Redesigning a nanobody against a glutaredoxin

The target is a glutaredoxin from Alteromonadales: MNKTPTQEDSLTLYHFVGCPFCTIAISPIKKLNLNVEMRDTMQNPQYRAELVKAMGRGTVPVLKIVAKDGTEKWLPESRDIAKYLEQKYG

The starting binder is a nanobody, numbered sequentially like the target: QVQLVESGGGLVQPGGSLRLSCAASGSSGRLYPDGWYRQAPGEQRESVASMDINGGTNYADSVKGRFTISRDNAKNTVALQMNSLKPEDTAVYYCHAIYLDGDSAGSYWGQGTQVTVSS

Predicted complex (target, then binder):
Amino acid sequence: MNKTPTQEDSLTLYHFVGCPFCTIAISPIKKLNLNVEMRDTMQNPQYRAELVKAMGRGTVPVLKIVAKDGTEKWLPESRDIAKYLEQKYG
Amino acid sequence: QVQLVESGGGLVQPGGSLRLSCAASGSSGRLYPDGWYRQAPGEQRESVASMDINGGTNYADSVKGRFTISRDNAKNTVALQMNSLKPEDTAVYYCHAIYLDGDSAGSYWGQGTQVTVSS
């Protein structure tokens, strides 16, 4: 049985409950047992504000990726997020 | 123009019933009402009831068995039947809708309707 590569990046998924596209991003998180902080943008206006500041819009899902050196990357669009997670950790 | 039209709020005695309704109008089909939230003064807005695209329902524990969410896809409406109302249910109730944008979704809120449960 192959194990998922060690997760060194800090992962945060901006989402809201009921978003149909968010489940596309969540599926590989569950399949690969990734440690991802979930930030619900409908329940917490501060999370929505962070997302708008970074992306210029409040649409979800968005994956925030923080490397060990502190470098941030913000990845939108459910299919791109799923592809990224499968490619890196799959 | 794109609008969420809410109705059905008001003043009711404890034990009474109200039915809230929310319809999306003027959209090109991109605005999809999916649920109800409420906010009491000094509190955060909380989920009350929602319905996913497969018809699955989710309810706050405090309303289970008393509130029923329903959806009419032909009219693009969502409704909340509220029975056995308690003073604790007093709040502004907001319709929520999903705004579809590519492989992403946004959220859109109605103006809110006041529900007051008082003797």
């Amino acid at each position: 049985m192959n194990k998922t590569p060690t997760q060194e990046d800090s992962l945060t998924l901006y989402h809201f409950v009921g978003c149909p596209f968010c489940t596309i991003a969540i599926s590989p998180i569950k399949k690969l047992n990734l440690n991802v902080e979930m930030r619900d943008t409908m329940q917490n206006p501060q999370y929505r504000a962070e997302l708008v500041k970074a992306m210029g819009r409040g649409t979800v899902p968005v994956l925030k990726i923080v490397a060990k050196d502190g470098t941030e990357k913000w990845l939108p669009e459910s299919r791109d997020i799923a592809k990224y997670l499968e490619q890196k950790y799959g | 123009q794109v609008q969420l039209v809410e109705s059905g709020g008001g003043l009711v005695q404890p034990g009474g019933s109200l039915r809230l309704s929310c319809a999306a109008s003027g959209s090109s089909g991109r605005l999809y009402p999916d649920g109800w939230y409420r906010q009491a003064p000094g509190e955060q807005r909380e989920s009350v009831a929602s319905m996913d695209i497969n018809g699955g329902t989710n309810y706050a524990d405090s309303v289970k068995g008393r509130f029923t969410i329903s959806r009419d896809n032909a009219k693009n409406t969502v409704a909340l039947q509220m029975n056995s109302l308690k003073p604790e249910d007093t709040a502004v109730y907001y319709c929520h809708a999903i705004y579809l944008d590519g492989d992403s979704a946004g959220s859109y809120w109605g103006q809110g309707t006041q529900v007051t449960v008082s003797s």

All structures and outcomes here are computed by a prediction model rather than measured, and may not reflect real binding.

The first design is D101M+S104F+A105R, and in terms of predicted binding it is a step backward from the starting nanobody. All three positions lie in the binder's CDR3 loop. Originally, D101 grazes the target's R57 and T59, S104 hydrogen bonds to the target's E77, and the backbone of A105 pairs with that of the target's V60. The variant has no reliable pose to compare. Phenylalanine cannot make serine's hydrogen bond, and arginine may be too large for such a close backbone pairing, but the blame cannot be divided.

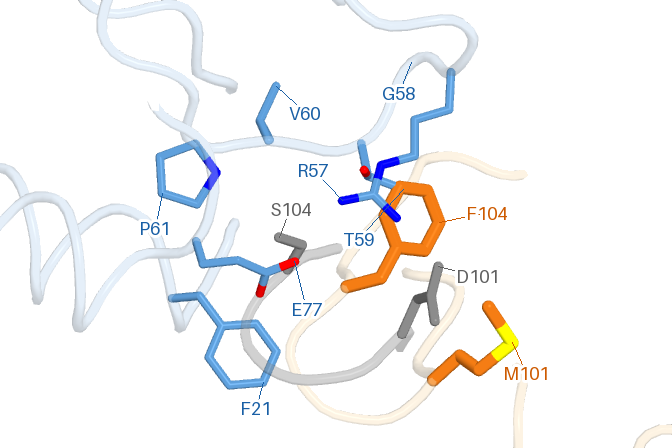
S104F and D101M, laid onto the earlier pose near the target's R57, T59 and E77, with old side chains in gray, new ones in orange and target residues in blue. Only one of the repeated predictions is pictured each time, with dashes for its possible hydrogen bonds; only those that persist from model to model count as bonds in the text.

The H96N+G102L+D103N variant, modelled in complex with the target, is seemingly a weaker binder. In the starting CDR3, H96 rests on the target's M42, and G102 brushes its F21 and E77. D103 makes backbone hydrogen bonds with the target's E77 and S78 and lies against R79. Its negative charge is close to that of E77, so a neutral asparagine might look helpful, yet the model cannot place this variant with confidence. Losing an acid beside R79, crowding the glycine position or removing the ring from M42 could each contribute.

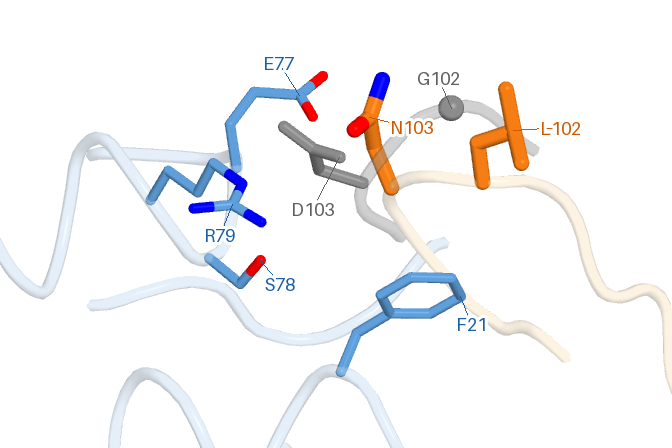
D103N and G102L beside the target's F21, E77, S78 and R79.

The way I see it, A105L is a predicted loss for binding. The binder's alanine makes the backbone hydrogen bond to the target's V60, and with leucine there the complex has no dependable pose. Leucine has the same backbone groups, so the likely trouble is bulk: two main chains that approach this closely may leave little room for a branched side chain.

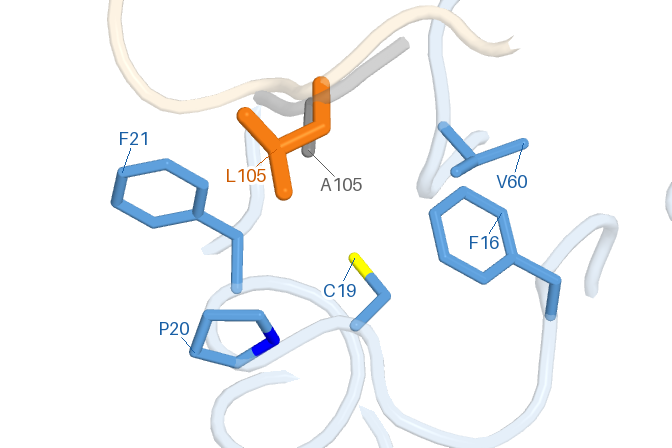
A105L among the target's F16, C19, P20, F21 and V60.

The interaction made by the Y32L variant is predicted to gain strength over the starting nanobody. Position 32 is in the binder's CDR1, and neither tyrosine nor leucine keeps a steady contact with the target. An indirect effect on the loops is possible, but the contacts do not explain the gain. Y32L is carried forward as the running best.

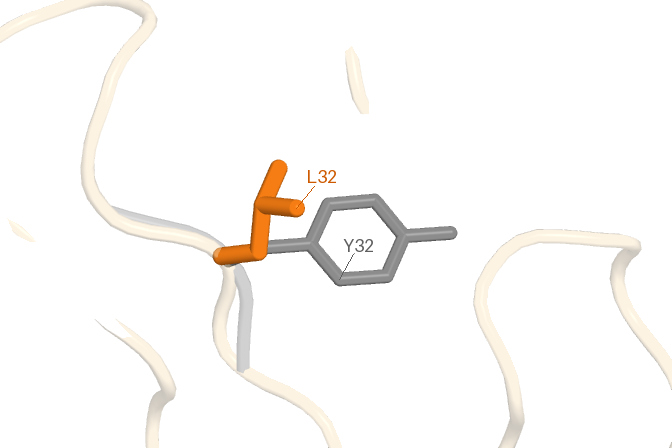
Y32L, with no target residue close enough to be drawn.

For the binder in complex with the target, P33R+A105S is expected to reduce affinity. Position 33, in CDR1, stays clear of the target with either residue. S105 keeps the backbone bond to V60 and adds contact with the target's F16 and C19, while the target's P20 trades the binder's I98 for L32 as its neighbour. Serine may put a polar group against a greasy patch, or removing proline may loosen CDR1. Either way, new contacts need not mean a better design.

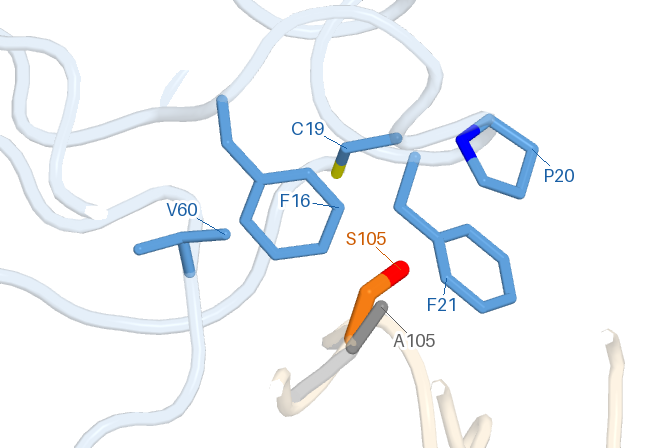
A105S beside the target's F16, C19 and V60.

In terms of predicted binding, H96Y+L100R is an improvement over the running best. Both CDR3 positions keep their partners, with Y96 on the target's M42 and R100 on its F21. Tyrosine offers methionine a broader aromatic face, and arginine can lay its long chain and flat charged tip against a phenyl ring.

The surroundings shift too. The binder's framework residue R45 now touches the target's Q43 and forms a backbone hydrogen bond with it. The binder's I98 leaves P20 and gains M42, while its S107 loses contact with F16. Neither substitution can be credited alone, and both join Y32L in the running best.

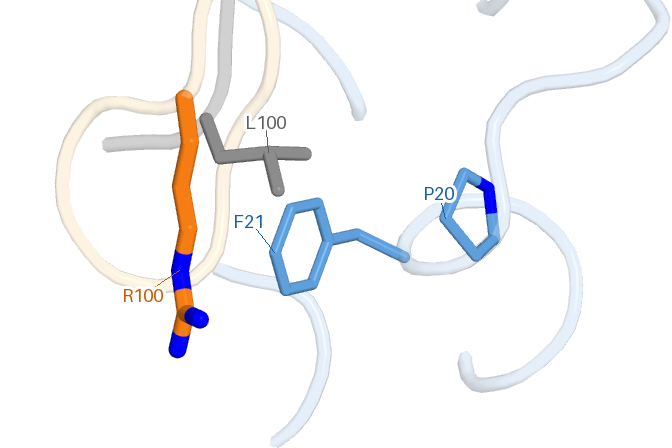
L100R beside the target's P20 and F21.

The D101Y+G106Y+S107D variant, modelled with the target, is seemingly a much weaker binder. In the running best, D101 forms a salt bridge with the target's R57, and tyrosine replaces this with simple contact against R57 and T59. The other two CDR3 positions, previously only just in reach of the target, gain contacts. Y106 lies on G58 and T59 and hydrogen bonds to R48, while D107 makes a salt bridge and a backbone hydrogen bond with R48.

However, the binder's R45 lets go of Q43, and its Y99 loses T59. The missing R57 bridge, or a large ring in place of glycine, may unseat the nanobody by more than the new bonds can repay.

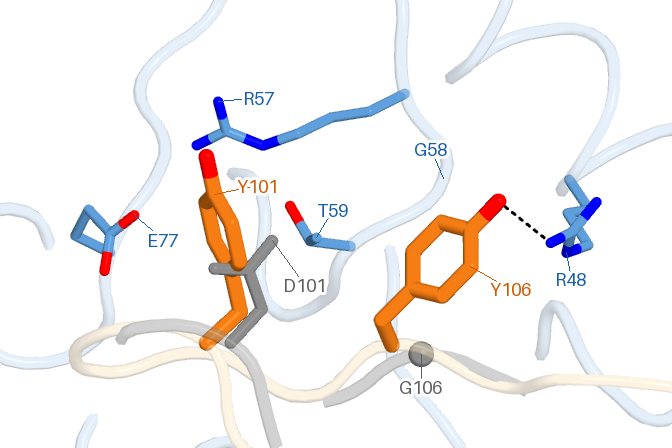
D101Y and G106Y around the target's R48, R57, G58 and T59.

As I read the prediction, Y96W+I98F is a large loss for binding. The binder's Y96 and I98 both lean on the target's M42, and I98 also meets F16. With both enlarged, no trustworthy pose emerges. The new residues remain hydrophobic, so overfilling this patch is a plausible cause, though either ring could be responsible.

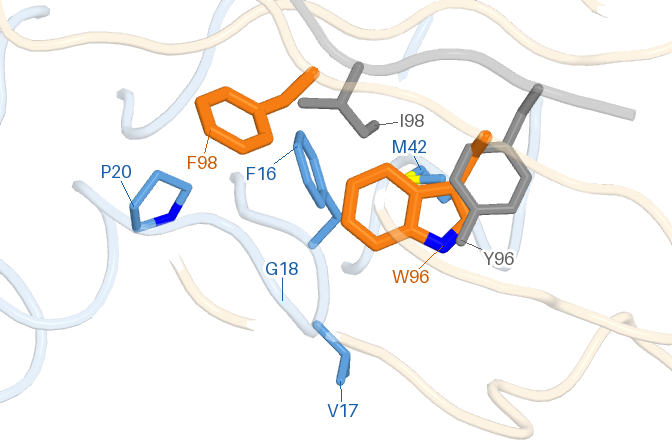
Y96W and I98F near the target's F16, P20 and M42.

The interaction made by the G102I+D103I+S107G variant is predicted to lose a great deal of strength against the running best. The binder's G102 and S107 make only glancing contacts, but D103 now has a salt bridge to the target's R79 alongside its backbone bonds to E77 and S78. The variant cannot be placed reliably. Isoleucine gives up that charge pair, and two adjacent branched residues may resist the shape this part of CDR3 needs. The earlier design that changed both 102 and 103 also lost its pose.

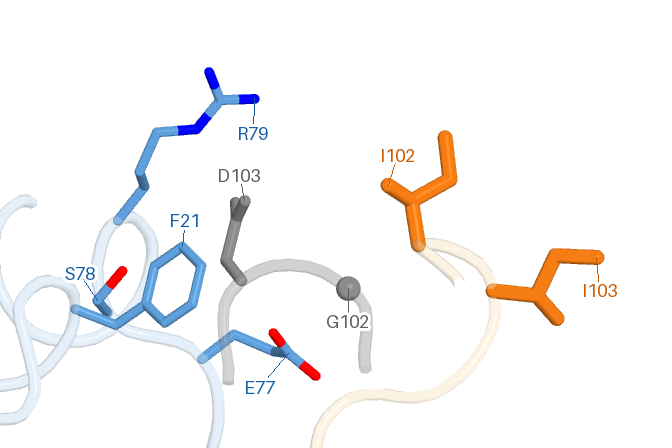
D103I and G102I, laid onto the earlier pose beside the target's F21, E77, S78 and R79.

For the binder in complex with the target, Y96F+S107N is expected to be roughly affinity-neutral. F96 sits on the target's M42 as tyrosine does, and N107 trades serine's faint touch on R48 for contact with M42. The binder's A105 picks up F21, while I98 loses M42. Unless the substitutions offset each other, the ring at 96 appears to matter more than its hydroxyl. The running best stays as it is.

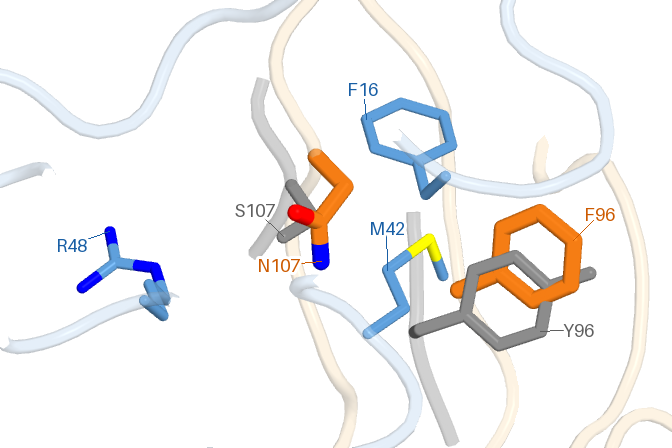
S107N and Y96F near the target's F16, M42 and R48.

In terms of predicted binding, Y96W+S104F is a long step backward from the running best. It replaces the binder's tyrosine on M42 and the serine that hydrogen bonds to E77, and the model finds no convincing pose. Each substitution has now appeared in two designs that lose their pose. Both may be too bulky, but neither has been tried alone.

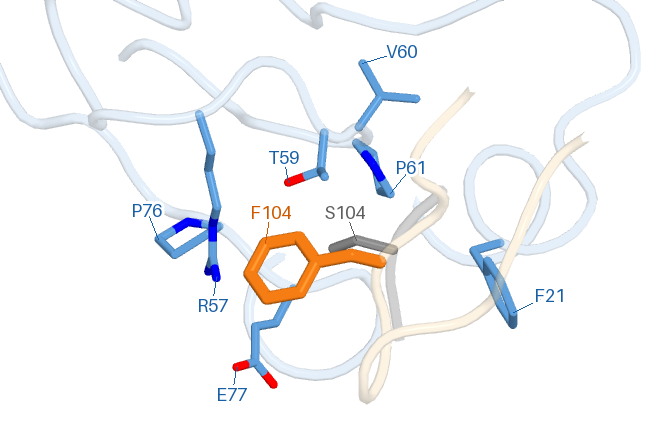
S104F among the target's F21, V60, P61 and E77.

The S28I+D34V+S107D variant, modelled in complex with the target, is seemingly a stronger binder. Positions 28 and 34, in CDR1, have no lasting target contact before or after. At 107, a serine that hardly reaches the target's R48 becomes an aspartate with a salt bridge and a backbone hydrogen bond to it.

That charge pair is the most visible explanation, although the CDR1 substitutions could help indirectly. It also suggests that the earlier setback involving S107D came from the accompanying tyrosines. All three substitutions enter the running best.

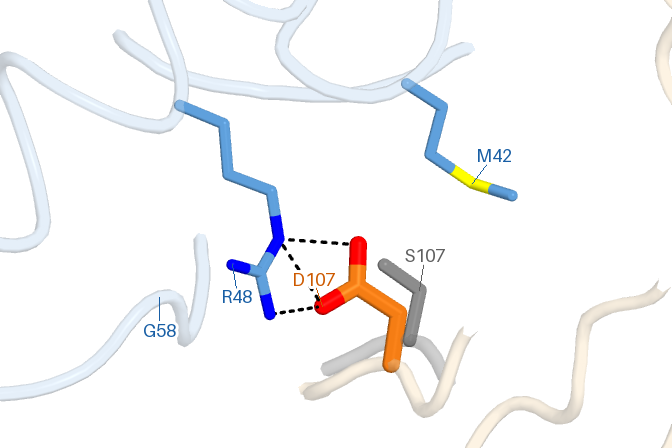
S107D near the target's M42, R48 and G58.

To my eye, D52K+Y99F+G106A is a loss for predicted binding. Position 52, in the binder's CDR2, makes no steady target contact with either charge. In CDR3, Y99 lies against the target's T59, and phenylalanine does not keep that contact. A106 skims T59 much as glycine does. The lost contact at 99 is an obvious suspect, but this design cannot separate it from the other changes.

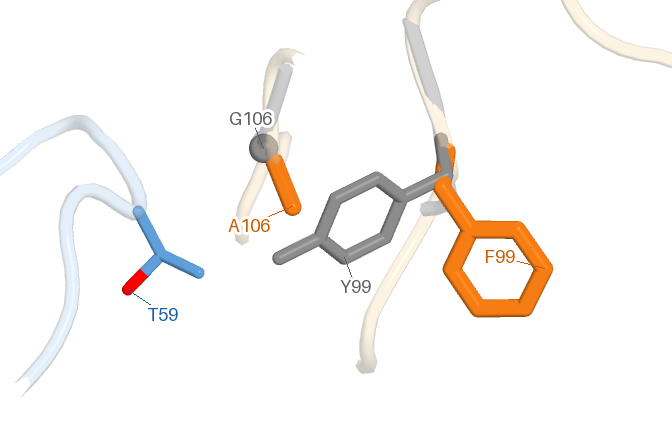
Y99F and G106A beside the target's T59.

The interaction made by the D52K+N58T+G106A variant is predicted to lose strength against the running best. Neither CDR2 position engages the target, A106 again only grazes T59, and the binder's D101 gains contact with T59. Y99 is intact this time, which turns suspicion toward the shared substitutions, D52K and G106A.

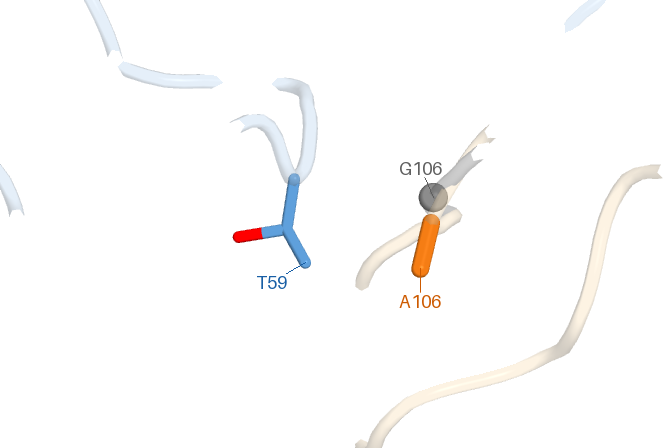
G106A, from the D52K+N58T+G106A design, beside the target's T59.

For the binder in complex with the target, G106A alone is expected to reduce affinity. The light touch on the target's T59 remains, and D101 again settles against T59, so no lost contact explains the result. Glycine may allow a backbone shape or close approach that even a methyl group disturbs, which would also fit the poor showing of the design with tyrosine here. G106A could by itself account for the previous two setbacks.

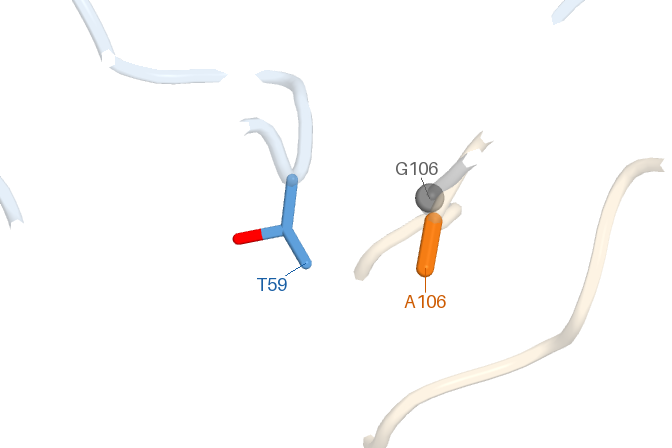
G106A on its own beside the target's T59.

In terms of predicted binding, D52K alone is neither a gain nor a loss relative to the running best. Neither aspartate nor lysine at this CDR2 position holds a contact with the target, which fits the indifference to reversing the charge. It was probably a bystander in the earlier combinations, and it is not carried forward.

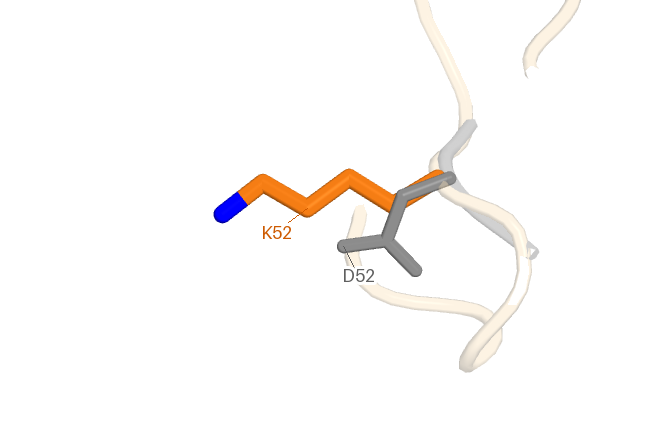
D52K, with no target residue close enough to be drawn.

The Y96H+R100L+D101Y variant, modelled with the target, is seemingly a far weaker binder. It restores the starting residues at 96 and 100, where histidine still meets the target's M42 and leucine touches P20 as well as F21. Y101 gives up the salt bridge to R57 and finds no steady partner.

The binder's R45 also loses its contact and backbone bond with Q43, which first appeared with H96Y+L100R. Undoing that pair and removing the acid at 101 probably both cost something. Both designs containing D101Y are predicted to be much weaker, though it is never isolated.

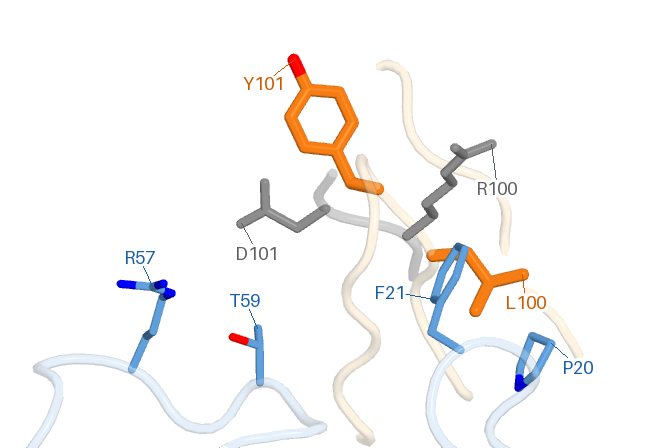
R100L and D101Y near the target's P20, F21, R57 and T59.

The best design overall carries S28I+Y32L+D34V+H96Y+L100R+S107D. It is predicted to bind far better than the starting nanobody, with moderate confidence in the modelled interface.

Its sequence is: QVQLVESGGGLVQPGGSLRLSCAASGSIGRLLPVGWYRQAPGEQRESVASMDINGGTNYADSVKGRFTISRDNAKNTVALQMNSLKPEDTAVYYCYAIYRDGDSAGDYWGQGTQVTVSS

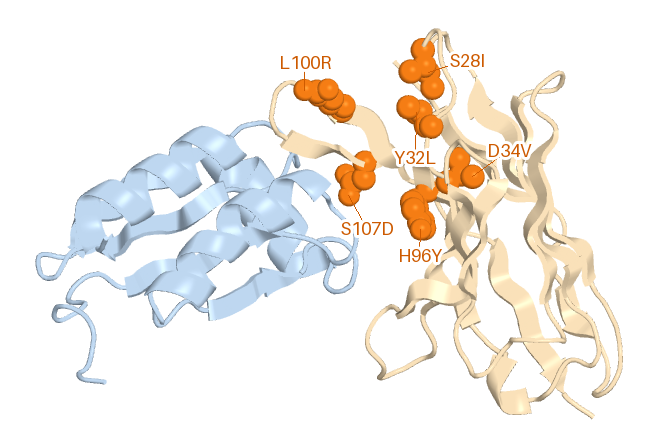
The whole final complex, with the target in pale blue, the binder in pale orange and the side chains that differ from the start as orange spheres.

Against this target, the predictions favor a CDR3 that presents acids to three arginines: the binder's D101 to R57, D103 to R79 and D107 to R48. They also favor hydrophobic cover for the target's M42, supplied by the binder's Y37, Y96, I98 and W109, with a single aromatic ring, tyrosine or phenylalanine, at 96. The preferred design rests R100 on the target's F21 and Y99 on T59, and pairs the backbone of framework R45 with the target's Q43.

Where CDR3 runs close to the target, the predictions favor small residues: S104 to hydrogen bond with E77, A105 for the backbone pairing with V60, and glycine at 106 and probably 102. They argue against adding bulk there, since A105L and even G106A each weaken modelled binding alone. On evidence from combined substitutions only, they also discourage tryptophan at 96 and removing the acids at 101 or 103. Leucine at 32 is favored too, for reasons the contacts do not reveal.